Biochemist: The target is ribosome-binding factor A from the Parcubacteria group: MTTRQEKVGNLIKELAAYYIETQTNRTALITVTHATVSKDLKNATIYITVLPEDKEQAVLDFVKRKRADMRNYLKKKMDTKIIPFIDLEIDLGEKNRQLIDRLSKEI

The starting nanobody, numbered sequentially rather than by an antibody scheme, is: DVQLVESGGGSVQAGGSLRLSCAASGRPSSILLMAWFRQAPGKEREFVVAIGWSFRIPSYADSVKGRFTISVDNAKDTVYLQMNSLKPEDTAVYYCAAPVFDPDEGVEKNYWGLGTQVTVSS

Computed backbone of the complex, before any changes:
Amino acid sequence: MTTRQEKVGNLIKELAAYYIETQTNRTALITVTHATVSKDLKNATIYITVLPEDKEQAVLDFVKRKRADMRNYLKKKMDTKIIPFIDLEIDLGEKNRQLIDRLSKEI
Amino acid sequence: DVQLVESGGGSVQAGGSLRLSCAASGRPSSILLMAWFRQAPGKEREFVVAIGWSFRIPSYADSVKGRFTISVDNAKDTVYLQMNSLKPEDTAVYYCAAPVFDPDEGVEKNYWGLGTQVTVSS
């Protein structure tokens, strides 16, 4: 059974992925991997991976500057009573998994 | 260039323990992750364990989870693999590997050690 937090998190993940795709010039591959939402639904964290590595911080800084615009996009697309404030972070677990996969493929 | 040197391999009886080391030299500050792979005779090289360099987040293959432990000594730029409860199927050459950001080319490059033999007798 999927909780309300999980349902809202999945929706935010999908909307954030679309929003970010419309706001970038494709100089980097940006993937939204998941989103977490606080129990009171007032705060959400969107997790991303970025390739190549040397563009990671610049992309993170860019999407963080877009947080207010992204929240306004969520307001327009979500049919929920509460729209969480959002932040973004690098998905360190998925980043490590991707590095391991690339090492494995050299064999 | 980064150089990875493994040590600590050897022969043990089933149920025994070994500790492998992987020392990094050259430009270890640009290492993104340190990993161990292994290759048994007649088999493909397979992932064993890795640890992310910045936040020390380990990832273990299911076959070694609970038996192997990875750790890092920052002062020595060295990664350790403690192998407990060893089984004959753990017999392999163990390779250390690291993806490293190359500032001259602006890209990630992968480096491999030469490997260390681990033999587990039944």
């Amino acid at each position: 059974m999927t909780t309300r937090q999980e349902k809202v998190g999945n929706l935010i993940k999908e909307l954030a992925a679309y929003y970010i795709e419309t706001q970038t010039n494709r100089t980097a591959l940006i993937t939204v991997t998941h989103a977490t939402v606080s129990k009171d639904l007032k705060n959400a964290t969107i997790y991303i991976t970025v390739l190549p590595e040397d563009k990671e911080q610049a992309v993170l800084d860019f999407v963080k500057r877009k947080r207010a615009d992204m929240r306004n996009y969520l307001k327009k697309k979500m049919d929920t009573k509460i729209i969480p404030f959002i932040d973004l972070e690098i998905d360190l677990g998925e980043k490590n998994r991707q590095l391991i996969d690339r090492l494995s493929k050299e064999i | 260039d980064v150089q990875l040197v493994e040590s600590g391999g050897g022969s043990v009886q089933a149920g025994g323990s070994l500790r492998l080391s992987c020392a990094a030299s050259g430009r270890p500050s640009s290492i993104l992750l340190m990993a161990w792979f292994r290759q048994a005779p007649g088999k493909e090289r397979e992932f064993v364990v890795a640890i992310g360099w910045s936040f020390r987040i380990p990832s273990y293959a299911d076959s070694v989870k609970g038996r192997f432990t990875i750790s890092v000594d920052n002062a020595k730029d060295t990664v350790y693999l403690q192998m407990n409860s060893l089984k004959p199927e753990d017999t392999a050459v163990y390779y250390c590997a690291a993806p490293v950001f190359d500032p001259d080319e602006g890209v990630e490059k992968n480096y491999w050690g030469l490997g260390t033999q681990v033999t587990v007798s039944s």

Structural biologist: All structures and binding effects here are computed, not measured, and may be mistaken.

Biochemist: What does F101W, in the binder's CDR3, do?

Structural biologist: It is predicted to boost binding, and this variant becomes the working design. F101 rests against target D54 alone, whereas tryptophan also reaches target P52 and E53. The larger ring probably helps by covering more of this patch, where a loop meets a helix.

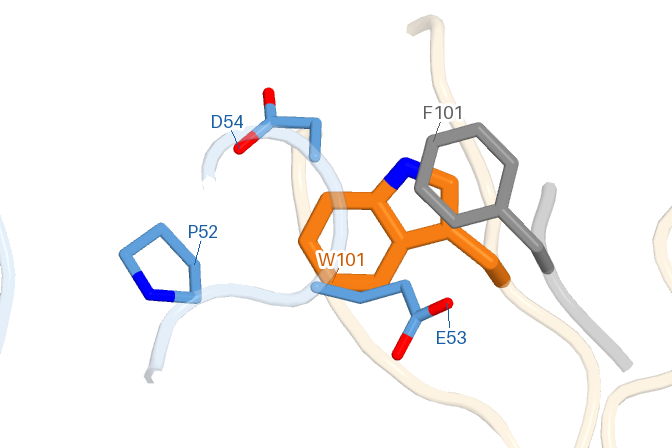
F101W beside target P52, E53 and D54, with the old side chain gray, the new one orange and target residues blue. The close-ups each come from a single predicted structure, whose polar contacts are dashed; only those that persist from model to model count as bonds in the text.

Biochemist: What about L33F, in CDR1?

Structural biologist: The predicted effect is strongly negative, so leucine stays. Binder L33 lies against N96, L99 and I100 on a target helix, and with phenylalanine the nanobody has no reliable placement. Both side chains are hydrophobic, so I suspect the rigid ring is the wrong shape.

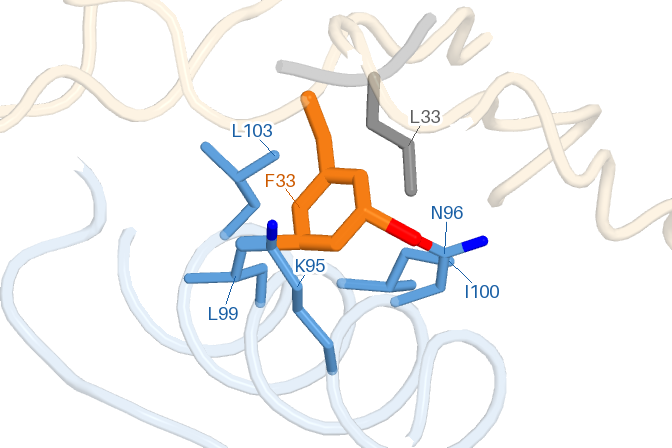
L33F with target K95, N96, L99, I100 and L103.

Biochemist: And L33I together with A50W in CDR2?

Structural biologist: That variant is a much poorer predicted binder and is dropped. Binder L33 and A50 both touch target I100, and no convincing complex emerges once they change. Tryptophan may overfill the space alanine occupies, though isoleucine's different branching could also matter.

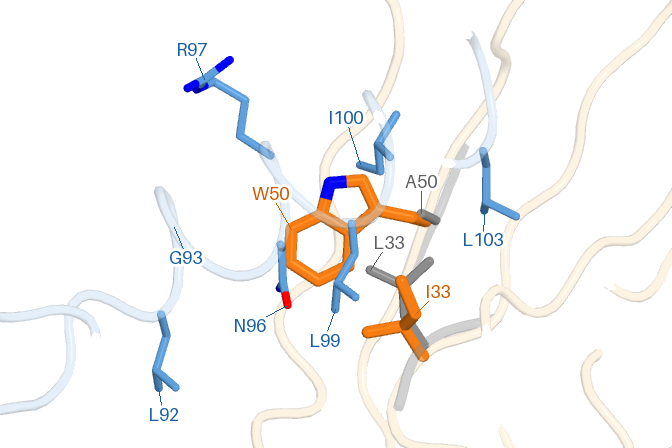
L33I and A50W laid onto the earlier design's pose, near target N96, L99 and I100.

Biochemist: How does F55L in CDR2 fare alongside N110E in CDR3?

Structural biologist: The pair is predicted to diminish binding sharply, and neither is kept. Binder F55 contacts target L92, while binder N110 sits against target L103 and E106, hydrogen-bonding to the latter. The variant's placement is uncertain. A glutamate beside E106 could repel it, but I cannot separate that from F55L.

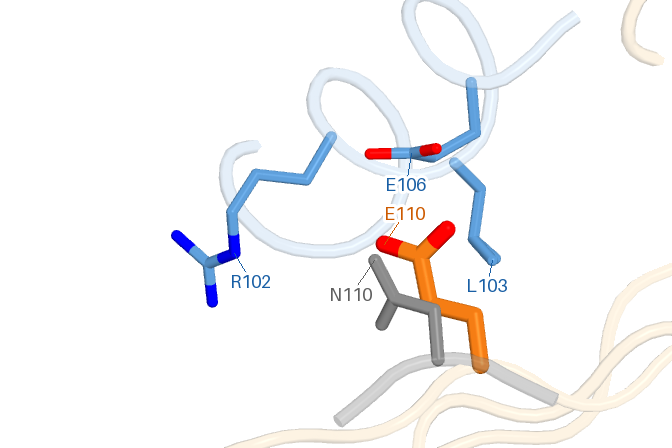
N110E with target R102, L103 and E106.

Biochemist: What happens with N110L alone?

Structural biologist: Predicted binding falls steeply, so asparagine remains. Leucine could in principle suit target L103, but its side chain cannot hydrogen-bond to target E106, and no dependable binding arrangement appears. The site may prefer a compact polar group.

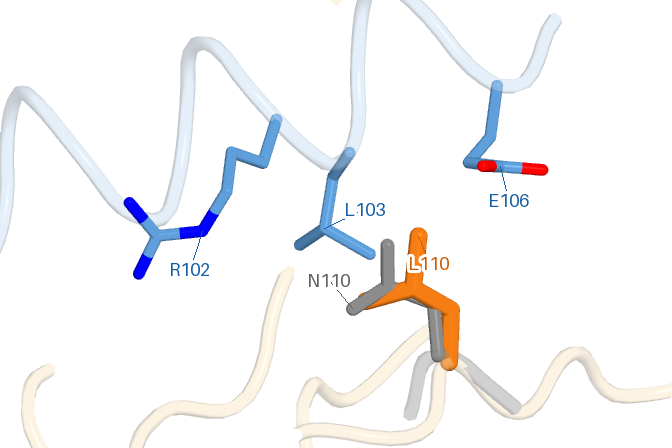
N110L beside target R102, L103 and E106.

Biochemist: And F55Y with P99A in CDR3?

Structural biologist: Their predicted effect is very negative, and the working design stands. Binder F55 meets target L92 and binder P99 meets target L99 and L103, but their replacements cannot be placed with confidence. Losing proline might loosen CDR3, or tyrosine's hydroxyl might be awkward beside a leucine.

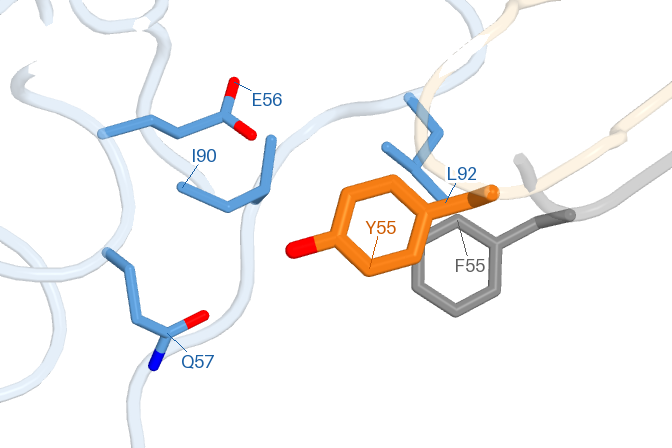
F55Y with target E56, Q57, I90 and L92.

Biochemist: What does L33Q give?

Structural biologist: A far poorer predicted binder, which is set aside. Leucine's contacts with target N96, L99 and I100 give way to an unresolved interface. Glutamine could conceivably pair with N96, but its amide is probably a poor partner for the two hydrophobic residues.

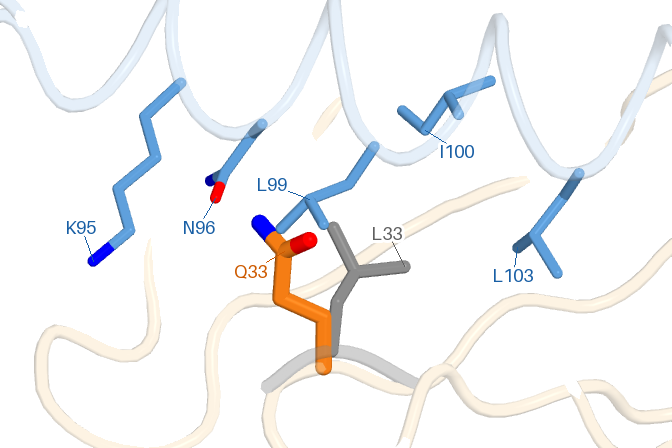
L33Q superimposed on the earlier design's pose, with target N96, L99 and I100.

Biochemist: How about M34Y, next door in CDR1?

Structural biologist: It is predicted to diminish binding greatly, so methionine stays. Binder M34 has no consistent contact with the target, and the variant has no trustworthy pose, so contacts don't explain this. The position usually faces a nanobody's core, where tyrosine might disturb the support for CDR1.

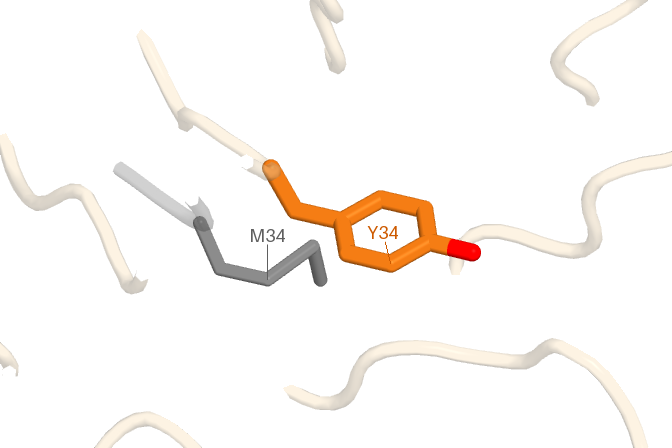
M34Y, with no target residue near enough to draw.

Biochemist: And L33H?

Structural biologist: The predicted effect is strongly negative, and leucine is retained. Nothing reliable replaces its packing against target N96, L99 and I100. With phenylalanine, glutamine and histidine each unfavorable alone, I infer that this spot needs both hydrophobicity and an aliphatic shape.

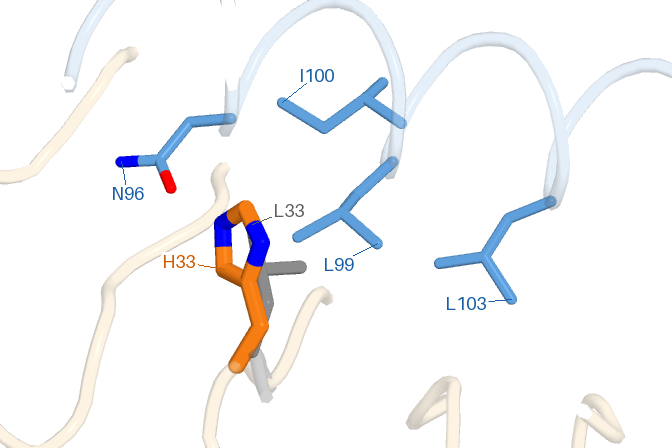
L33H overlaid on the earlier design's pose, with target N96, L99, I100 and L103.

Biochemist: What comes of P28T in CDR1 plus S54K in CDR2?

Structural biologist: This is a better predicted binder, and both mutations join F101W in the working design. Neither position touches the target consistently before or after the change, so direct contacts offer no explanation. Threonine might alter the loop's flexibility, and lysine might complement the target's acidic residues, but neither can be credited individually.

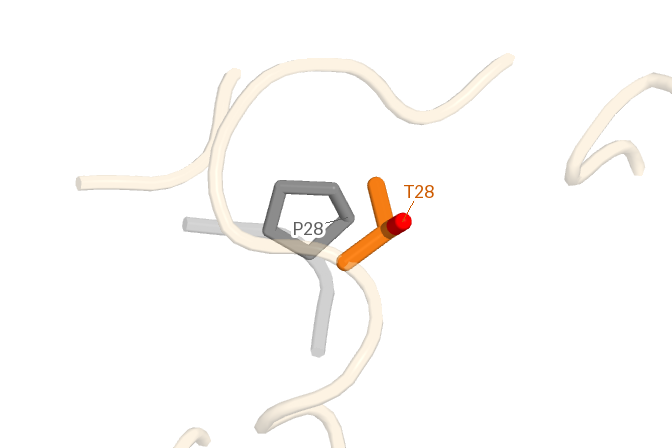
P28T, with no target residue within drawing range.

Biochemist: What about L32V, in CDR1?

Structural biologist: It is predicted to diminish binding severely and is discarded. In the working design, binder L32 touches target E53 and L99, two residues far apart in sequence. With valine the complex is poorly defined, perhaps because the shorter side chain cannot span them.

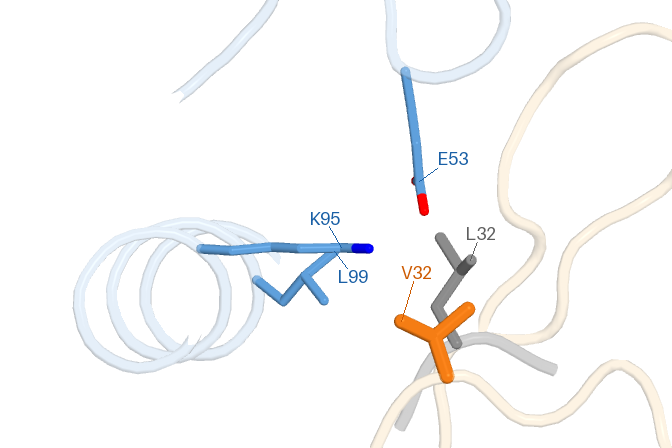
L32V with target E53, K95 and L99.

Biochemist: And L32Y combined with P99T?

Structural biologist: That makes a much poorer predicted binder, so neither carries forward. Binder L32 and P99 share target L99, and also reach target E53 and L103 respectively. The variant finds no clear docking position. Two new hydroxyl groups around a leucine may be unfavorable, although altered bulk or loop shape could equally be responsible.

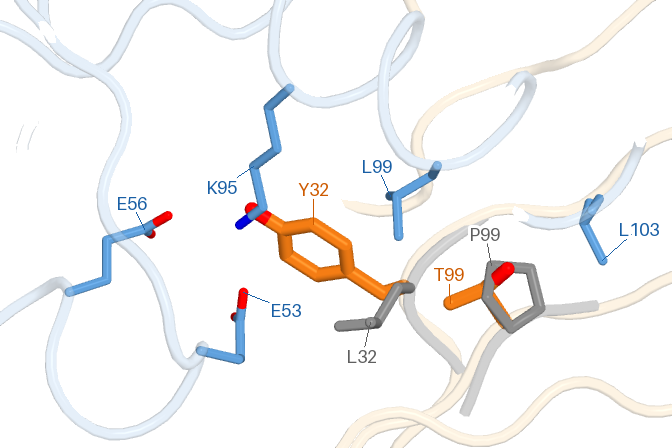
L32Y and P99T laid onto the earlier design's pose, near target E53, L99 and L103.

Biochemist: How do P99A and E108L, both in CDR3, turn out?

Structural biologist: Their predicted effect is heavily negative, and both are left behind. Here the new contacts can be read. Binder A99 still touches target L99 but loses target L103. Binder L108 lies against target L99 and R102, giving up glutamate's salt bridge to that arginine. The added hydrophobic contact apparently fails to compensate, though I cannot say which loss costs more.

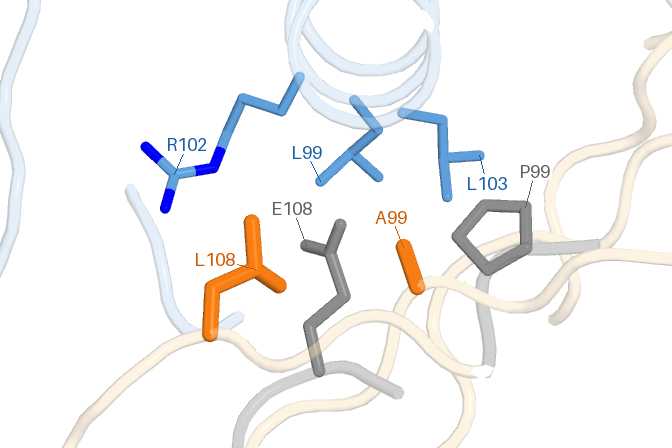
E108L and P99A with target L99, R102 and L103.

Biochemist: What does N110W do?

Structural biologist: Predicted binding drops a long way, leaving the working design unchanged. Asparagine fits against target L103 and hydrogen-bonds to target E106, while the tryptophan variant has no credible pose. Tryptophan can also donate a hydrogen bond, so size and geometry probably matter here.

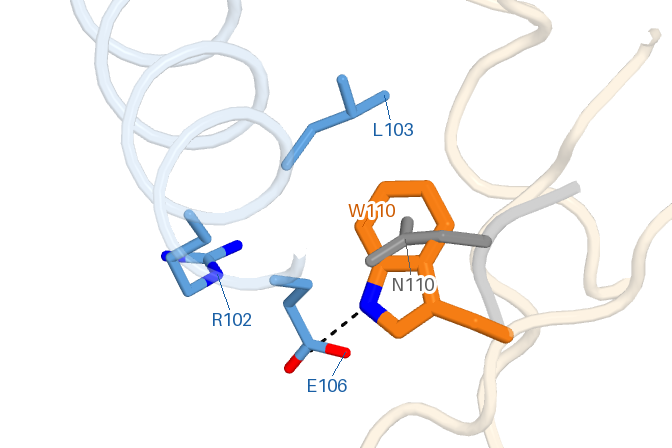
N110W next to target R102, L103 and E106.

Biochemist: And F55G with R56L, both in CDR2?

Structural biologist: The predicted effect is positive, and both enter the working design. Binder F55 leans on target L92, which glycine only grazes, and binder position 56 makes no lasting contact as either residue. Reduced contact doesn't explain a gain. Glycine might let the loop settle differently, or removing arginine might help, but neither mutation appears alone.

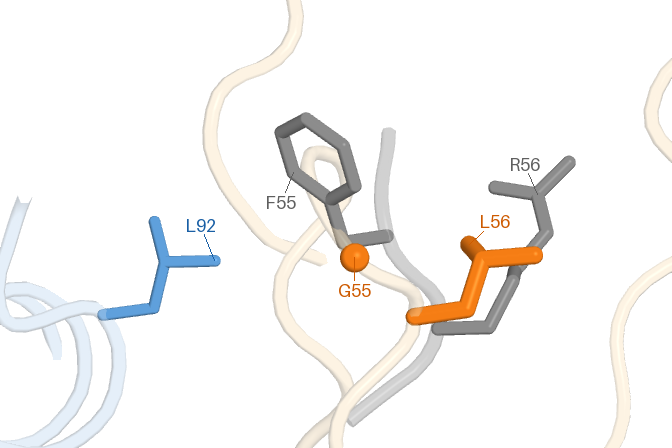
F55G and R56L with target L92.

Biochemist: What about A97M and N110M, in CDR3?

Structural biologist: Together they are predicted to diminish binding substantially, and they are not adopted. Binder A97 and N110 both contact target L103. N110 also touches target E106, though without the hydrogen bond in this working design. The new interface is too uncertain to describe, but two longer side chains could crowd L103.

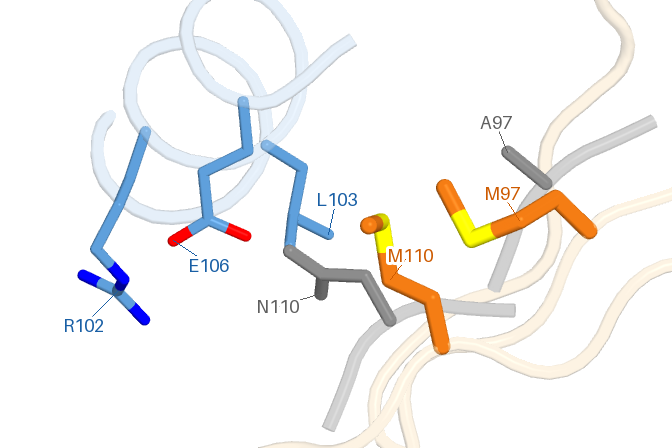
N110M and A97M with target R102, L103 and E106.

Biochemist: How does G52R in CDR2 fare with W101H?

Structural biologist: It is a far poorer predicted binder, so the working design holds. Binder G52 just brushes target N96, binder W101 covers target P52, E53 and D54, and the variant cannot be positioned reliably. Arginine may lack room, histidine may cover too little, or both.

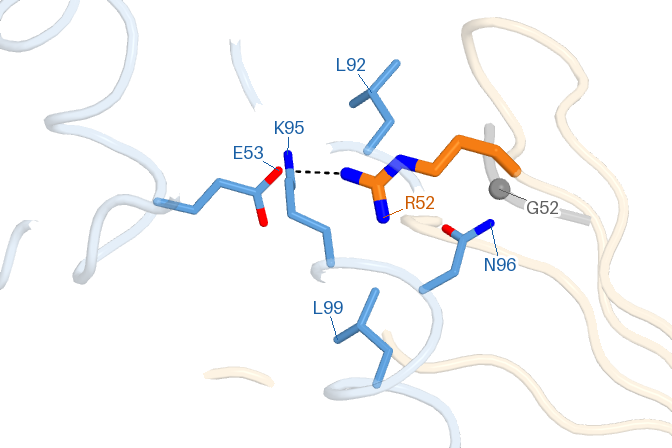
G52R with target E53, L92, K95, N96 and L99.

Biochemist: Which design comes out best overall?

Structural biologist: The one carrying P28T, S54K, F55G, R56L and F101W: DVQLVESGGGSVQAGGSLRLSCAASGRTSSILLMAWFRQAPGKEREFVVAIGWKGLIPSYADSVKGRFTISVDNAKDTVYLQMNSLKPEDTAVYYCAAPVWDPDEGVEKNYWGLGTQVTVSS

It is a far better predicted binder than the starting nanobody, with moderate confidence in the modelled interface. In this complex binder K54 forms a salt bridge with target E56, a contact that is not steady when the lysine first appears.

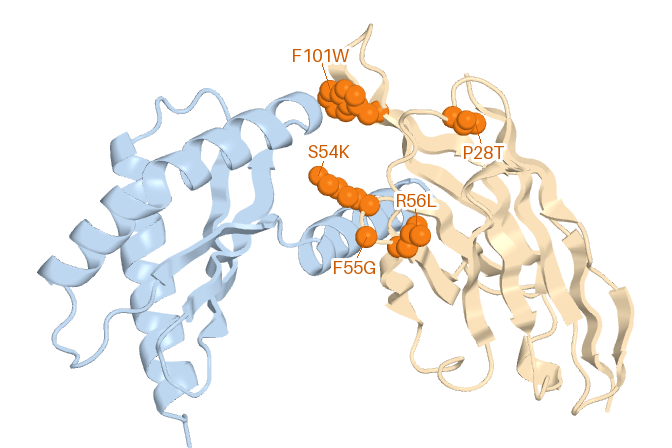
The whole final complex, with the target pale blue, the binder pale orange and side chains that differ from the start as orange spheres.

Biochemist: So what does this target want from a binder?

Structural biologist: The predictions favor closely fitted hydrophobic packing along the target helix bearing L99, I100 and L103. Binder L32 and L33 are best left as leucines, as single mutations support. Small A50 and A97 and the ring of P99 line the same surface, though their evidence comes only from paired mutations. Binder framework residues F37, R45, F47 and W112 extend the contact as far as target I107, and CDR2's I57 covers target L92, but none of these is varied.

Around that core, the predictions favor a broad aromatic at binder 101 against target P52 to D54, and a compact asparagine at binder 110. The best model also pairs binder E108 with target R102 and binder K54 with target E56, though neither bridge's contribution is isolated. An aromatic at binder 55 appears dispensable, at least alongside R56L. On the binder, they argue against rings or polar groups at 33, shortening 32 to valine, tyrosine at 34, and larger or hydrophobic replacements at 110.